Designing a nanobody against a Sphingobacterium tail fiber protein

The chemical problem at this site was a helical surface that mixed charge with grease. Glutamates and lysines lay among alanines and leucines, with a polar loop nearby, so a binder had to cover hydrocarbon while accommodating the charges beside it.

The target was a tail fiber domain-containing protein from Sphingobacterium, or possibly one domain of it: MTIKSIVIIGAIMGFAHTANAQQIEEKELKVNVQTISQPFAVLNSLEPVTFNFNTEKYKAFELPKSKQYGFTTANASPEVITKQAKIYKTGKNATKAFQYDEVNNENLIPVLVAAIKEQKAEIEALRKELENLKKTAE

The starting nanobody was: EVQLQESGGGLVQAGGSLRLSCAASGSNFKLIVAGWYRQAPGKQREVVAVITLRGIAFYVDSVKGRFTISRDNAKNTVYLQMNSLKPEDTAVYYCNVYVLSFGLIEEWGKGTLVTVSS

Modelled complex:
């Protein structure tokens, strides 16, 4: 029985008398919310690089031939690793899945924000303490 | 909100040593920069030592070589090791921290008295 779902869809106020999306409250959608406490541990695990895909060996993947900007994965924190899967037909009724790791750039955005906020906080705090040290030395 | 608890003050003879501790407690915070200030009777509060998040320390000239600031990030605790104490070091010592929670917040301890007798 979905009467609550129907009522919720219809209860979005304002201009929501048609097939508008149901509003879900953030705290019902997201659980186990925690701050990113060690953003520099994640960022320091990343090695920024340029590279080209090996399109000669992996022609069936139809990867871009242009130079890419990205990261190596060897030491990258697991929180930002995504497995990519490529499915490739090998015969009439046969397929094969290939996997490789890459850094998930979208997951890096909140890590970068946490790192920038922490670095800004440290710079601001240190600037204030330096001012106090200069006054004492005078 | 973050609360600070200082300890380790007291009476000591000149040439002696004391170790001050400042423990930060609370939820959802990161201790960014910490320091020790002191205020002698009739004087303004002055900085003694500051330590960065990564452990780099700065000192006022009068305590260089005698005092060492350190931190234990796992315990959210800051220490001041005071060696070769002089009567001029007599003061109330205050822990000062900058913590990151939603924003950057400055907190002060209530102070601990250090008396150095000649």
């Amino acid at each position: 029985m979905t009467i609550k779902s129907i009522v919720i869809i219809g209860a979005i106020m304002g201009f929501a008398h048609t097939a508008n999306a149901q509003q879900i409250e953030e705290k019902e959608l997201k659980v186990n919310v925690q701050t990113i406490s060690q953003p520099f541990a994640v960022l320091n695990s990343l090695e920024p690089v340029t590279f080209n895909f090996n399109t000669e060996k992996y022609k069936a993947f139809e990867l871009p031939k242009s130079k890419q900007y990205g990261f190596t994965t060897a030491n990258a924190s697991p929180e930002v690793i995504t497995k990519q899967a490529k499915i490739y037909k090998t015969g009439k009724n046969a397929t094969k899945a290939f996997q490789y790791d890459e850094v998930n750039n979208e997951n890096l955005i909140p890590v970068l924000v946490a790192a920038i906020k922490e670095q800004k906080a440290e710079i601001e705090a240190l600037r204030k303490e330096l001012e106090n040290l200069k006054k004492t030395a005078e | 909100e973050v609360q600070l608890q200082e300890s380790g003050g007291g009476l000591v003879q000149a040439g002696g040593s004391l170790r001050l501790s400042c423990a930060a407690s609370g939820s959802n915070f990161k201790l960014i920069v910490a320091g020790w200030y002191r205020q002698a009777p009739g004087k303004q509060r002055e900085v003694v030592a500051v330590i960065t998040l990564r452990g780099i320390a700065f000192y006022v000239d009068s305590v260089k070589g005698r005092f060492t600031i350190s931190r234990d990030n796992a315990k959210n605790t800051v220490y001041l090791q005071m060696n070769s104490l002089k009567p001029e070091d007599t003061a109330v010592y205050y822990c000062n921290v900058y913590v990151l929670s939603f924003g950057l917040i400055e907190e002060w301890g209530k102070g601990t008295l250090v008396t150095v007798s000649s």

Positions are numbered sequentially along each chain, without an antibody numbering scheme. All structures and changes in binding were computational predictions, and none was checked by experiment.

At the start, the binder's CDR1 reached target S37 and the helix from E118 to L126. CDR2 touched target E118, E122, L126 and E129, CDR3 lay along E118 to E129, and framework residues reached N132 and L133. Each round modified the current lead, initially this starting design.

Round 1. Replacing Y with H at position 98 and L with F at 104, both in CDR3, strengthened predicted binding. Y98 had rested against target A125, K128 and E129. The smaller histidine kept A125 and hydrogen-bonded to E129, plausibly a better partner for that carboxylate. F104 touched only target A121, whereas leucine had also reached E124 and A125. Elsewhere, binder N28 gained a hydrogen bond to the backbone of target T35. Both replacements were carried forward.

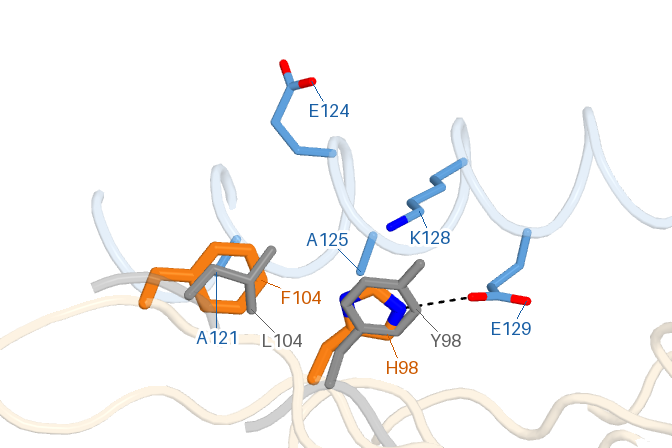
Y to H at 98 and L to F at 104 near target A121, A125 and E129, with old side chains gray, new ones orange and target residues blue. Only one of the repeated predictions is pictured each time, with dashes for its possible hydrogen bonds; the text counts only contacts that most of the models share.

Round 2. With I to M at position 32 in CDR1 and F to I at 104, predicted binding was far weaker. I32 had lain against target A121 and E122, and F104 against A121. The variant could not be placed reliably, leaving neither replacement individually to blame.

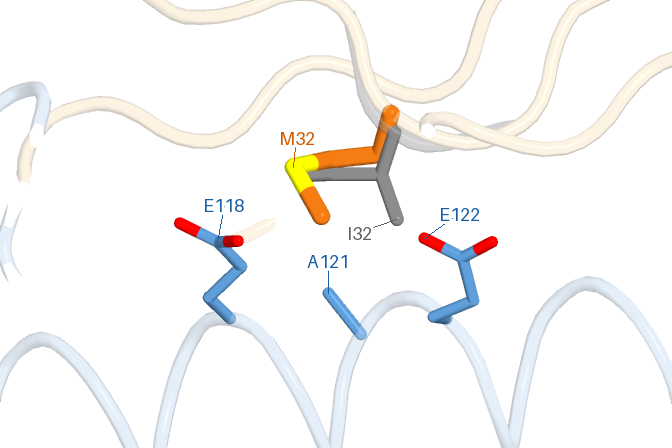
I to M at 32, near target E118, A121 and E122.

Round 3. I to M at position 32, paired with L to R at 53 in CDR2, gave a much poorer predicted binder. L53 had leaned on target E118 while its backbone hydrogen-bonded to E122. Arginine might seem suited to those acids, but no dependable complex emerged to show such a pairing.

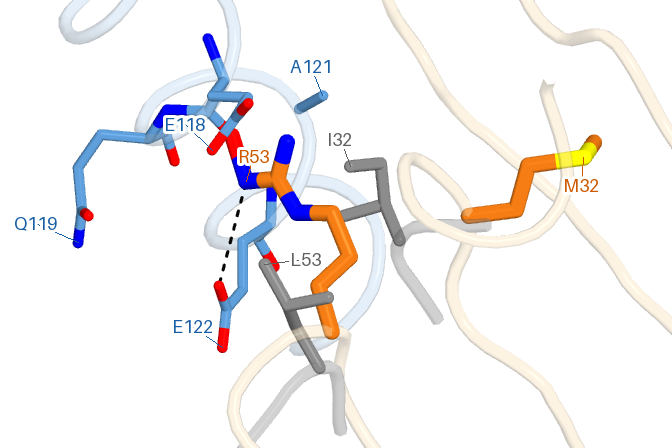
L to R at 53 and I to M at 32, near target E118, A121 and E122.

Round 4. I to V at position 32 and V to R at 50 in CDR2 were predicted to destabilize the complex severely. Valine shortened the side chain facing target A121 and E122, while arginine put a long cation where V50 had met E129. The binding geometry became uncertain despite the complementary charge.

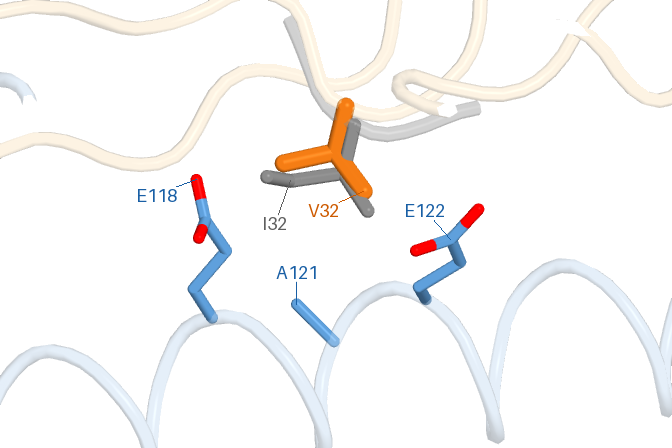
I to V at 32, near target E118, A121 and E122.

Round 5. After N to E at position 96 and F to W at 104, both in CDR3, the modelled interface deteriorated. N96 had only grazed target E129, and glutamate now placed a negative charge beside that acid, probably causing repulsion. W104 reached target A125 as well as A121, but binder I32 lost A121 and binder F58 lost L133.

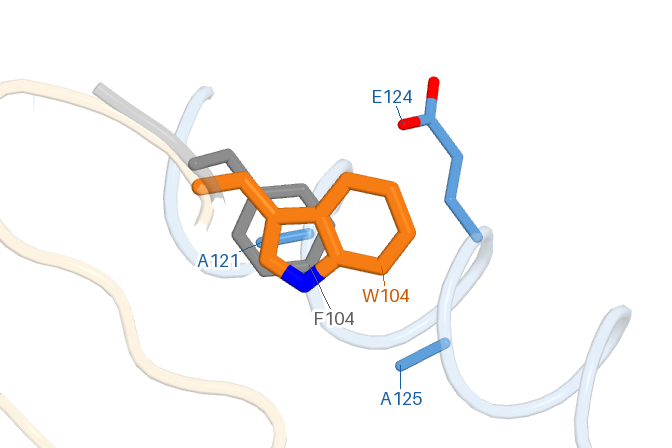
F to W at 104, near target A121, E124 and A125.

Round 6. F to T at position 104 with E to W at 106 in CDR3 was far inferior by the score. E106 had formed a salt bridge with target K128, although it also sat near E129. The pair removed that bridge and the ring covering target A121, and no reliable arrangement was found.

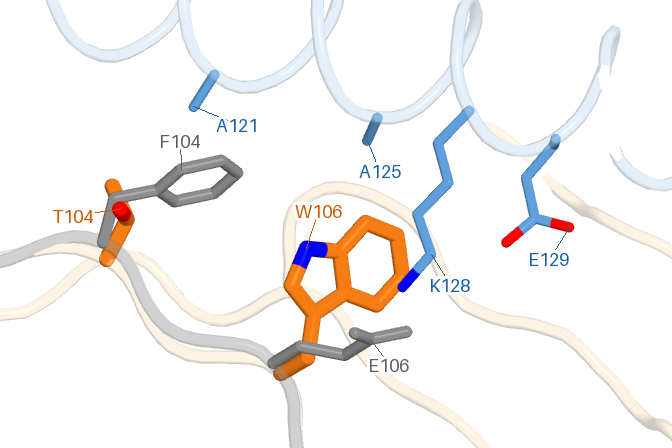
E to W at 106 and F to T at 104, near target A121, K128 and E129.

Round 7. F to L at position 104 left predicted binding essentially unchanged. Leucine still touched target A121, and binder L100 picked up that alanine as binder F102 lost target V33. Because this undid half of round 1, it pointed to H98 as the main source of that gain. The current lead kept F104.

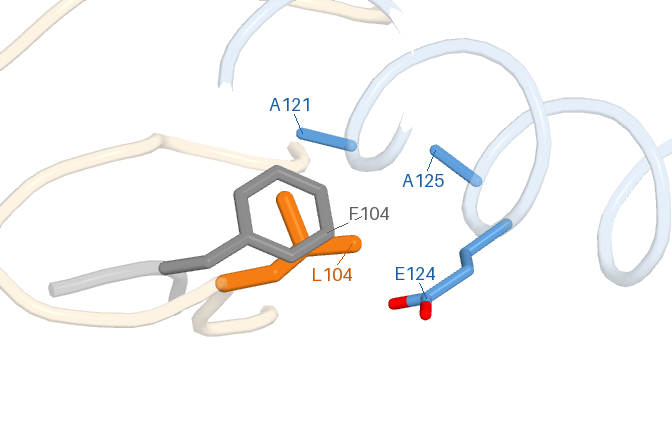
F to L at 104, near target A121, E124 and A125.

Round 8. V to L at position 50 made predicted binding far weaker. Valine had sat against target E129, and with leucine the nanobody had no trustworthy placement. Since just one extra carbon was involved, the position probably had little spare room, which would also fit the arginine result.

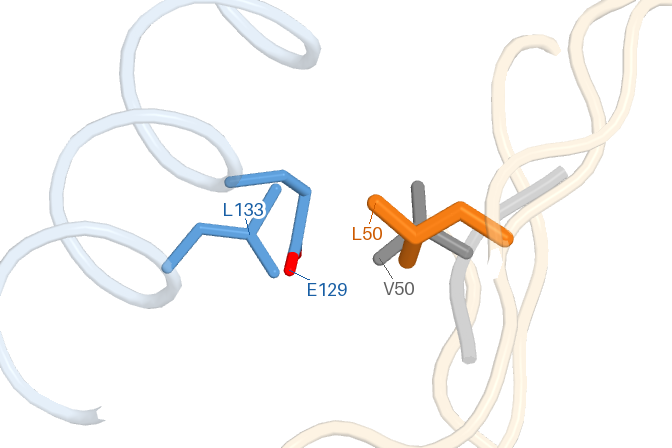
V to L at 50, near target E129 and L133.

Round 9. N to S at position 28 in CDR1 and F to M at 104 produced a poorer predicted binder. N28 had nestled against target Q34 and T35 and hydrogen-bonded to the T35 backbone, whereas the shorter serine only brushed T35. Methionine retained target A121, so the lost loop contact was the likelier cause, though it was not isolated.

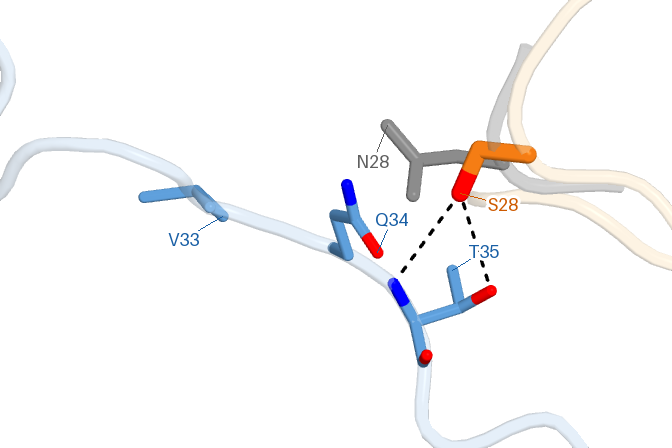
N to S at 28, near target V33, Q34 and T35.

Round 10. With T to R at position 52 in CDR2 and F to V at 104, the modelled interface deteriorated sharply. T52 had touched target L126, a hydrophobic partner perhaps ill suited to a bulky cation, and valine offered less surface toward A121. No credible geometry remained to distinguish these explanations.

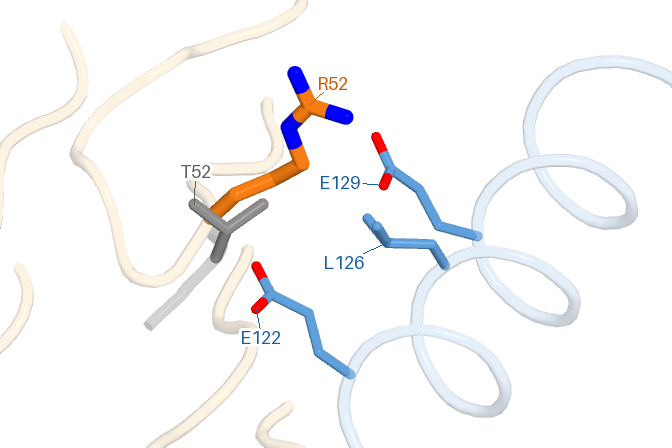
T to R at 52, near target E122, L126 and E129.

Round 11. N to I at position 28 and K to Q at 30, both in CDR1, were predicted to destabilize the complex greatly. K30 had linked two parts of the target, hydrogen-bonding to the S37 backbone and forming a salt bridge with E118. Glutamine lacked that charge, and isoleucine lacked the amide of N28. The docking became unreliable.

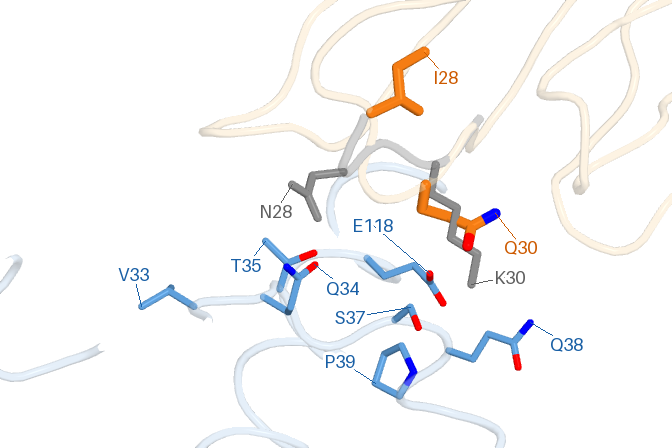
K to Q at 30 and N to I at 28, near target T35, S37 and E118.

Round 12. V to E at position 50 with F to M at 58 in CDR2 gave far weaker predicted binding. The pair put an acid where valine had met target E129 and removed a ring that had covered L126 and L133. Repulsion or lost hydrophobic cover could have contributed, but the orientation was unresolved.

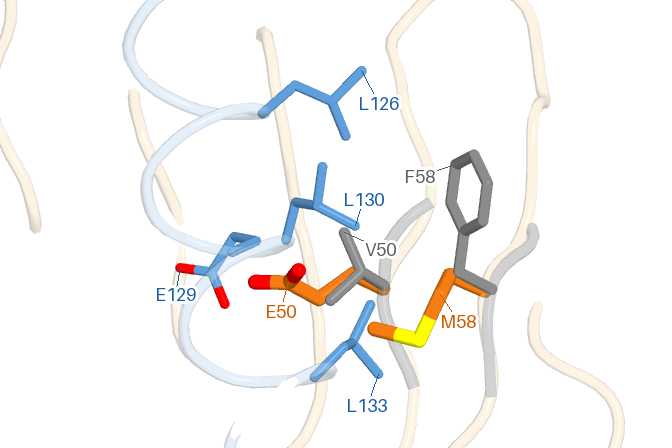
F to M at 58 and V to E at 50, laid onto the earlier design's pose near target L126, E129 and L133.

Round 13. N to G at position 28 and L to V at 53 made a much poorer predicted binder. Glycine removed the side chain that had met target Q34 and T35, and valine shortened the one against E118. No convincing complex was obtained.

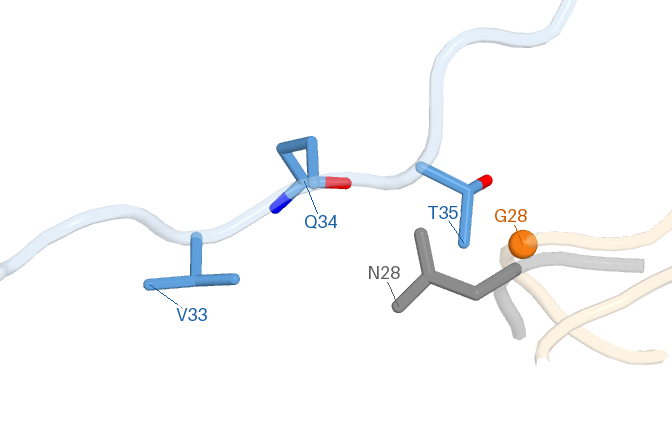
N to G at 28, near target V33, Q34 and T35.

Round 14. S to G at position 101 in CDR3 improved the modelled interface. Both residues only skimmed target T35, so the contacts did not explain the gain. Glycine may have let the loop bend more comfortably. G101 joined the current lead.

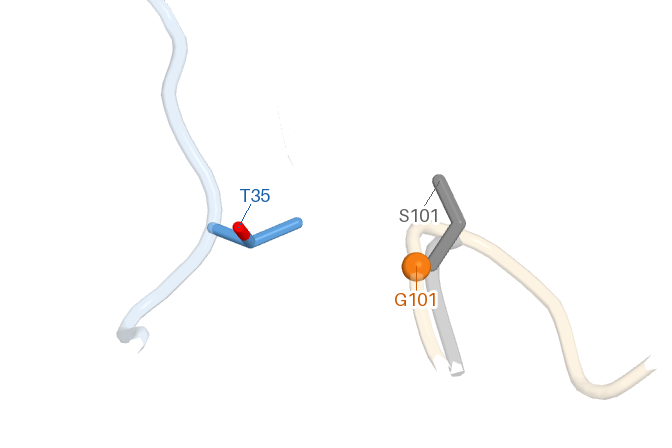
S to G at 101, near target T35.

Round 15. T to S at position 52 and A to G at 57, both in CDR2, were predicted to stabilize the complex. Serine kept the contact with target L126, position 57 had no persistent partner before or after, and binder F58 lost target L133. The benefit, unexplained by these contacts, may have come from easing crowding in the loop. Both replacements were kept.

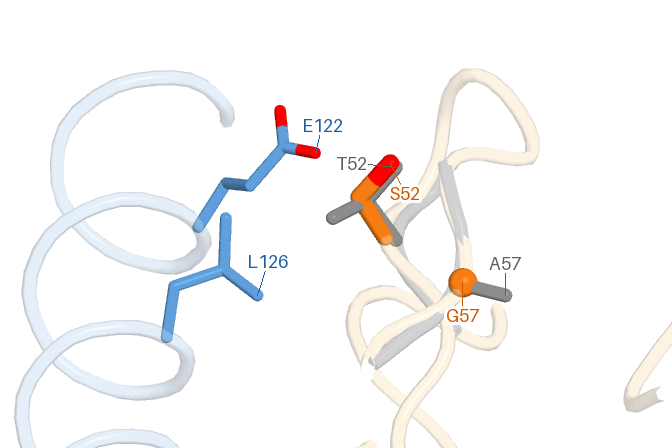
T to S at 52 and A to G at 57, near target E122 and L126.

Round 16. F to L at position 58 with L to H at 100 in CDR3 was far inferior by the score. The contact at position 58 moved from target L130 to L133, and that at 100 from E118 to K117. Binder N28, I32 and V50 also lost packing against target T35, A121 and L133, respectively, suggesting a wider loosening.

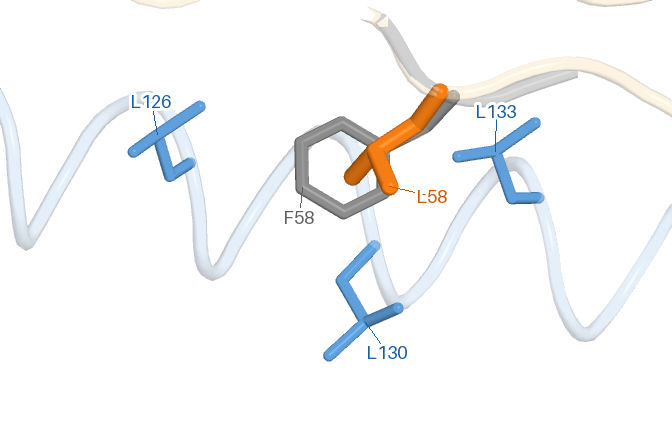
F to L at 58, near target L126, L130 and L133.

Round 17. V to E at position 50 and G to Q at 101 weakened predicted binding greatly. V50 had by now touched both target E129 and L133, an unpromising setting for a larger, acidic residue. Glutamine added bulk where glycine had scarcely met target T35. The variant could not be positioned with confidence.

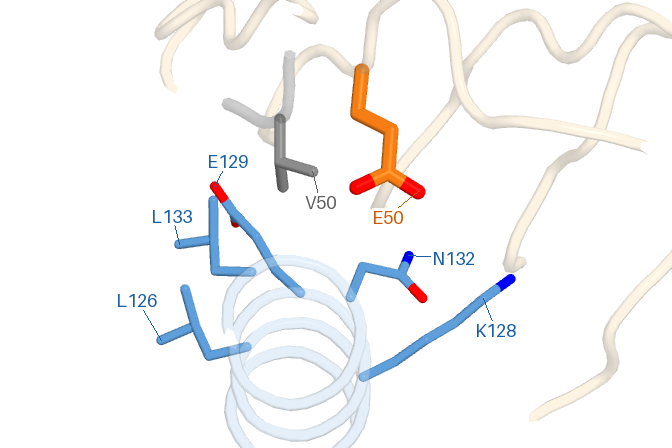
V to E at 50, near target L126, E129 and L133.

The best design came from round 15 and carried S52, G57, H98, G101 and F104. It was a far better predicted binder than the start, although confidence in its modelled interface was moderate.

Its sequence was: EVQLQESGGGLVQAGGSLRLSCAASGSNFKLIVAGWYRQAPGKQREVVAVISLRGIGFYVDSVKGRFTISRDNAKNTVYLQMNSLKPEDTAVYYCNVHVLGFGFIEEWGKGTLVTVSS

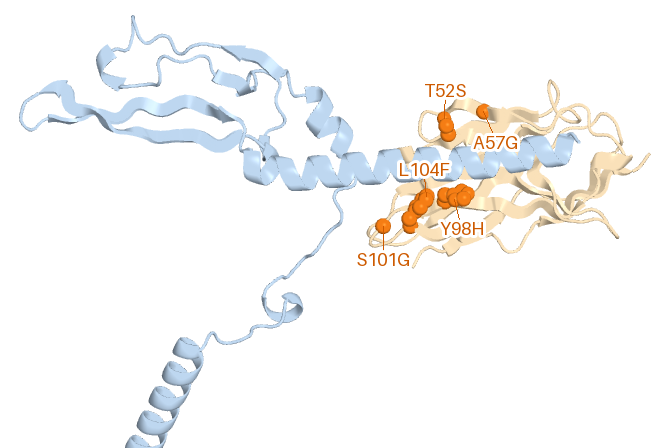
The whole final complex, with the target pale blue, the binder pale orange and side chains that differ from the start as orange spheres.

Taken together, the predictions favored hydrophobic cover along the target helix: binder I32 and V33 over A121 to L126, L53 and L100 against E118, and F58 on L130. Position 104 accepted either F or L against target A121. Polar partners completed the interface, with binder H98 and Y37 hydrogen-bonding to target E129, N28 holding the loop backbone, and K30 and E106 pairing with target E118 and K128.

The predictions also favored small residues in the binder: valine at 50, glycine at 101, and serine at 52 together with glycine at 57. They argued against enlarging position 50, adding acids near target E129, or stripping away the loop hydrogen bonds and salt bridges. The evidence was most direct at positions 50, 101 and 104, which were tested alone, while the other preferences were inferred from contacts and paired replacements.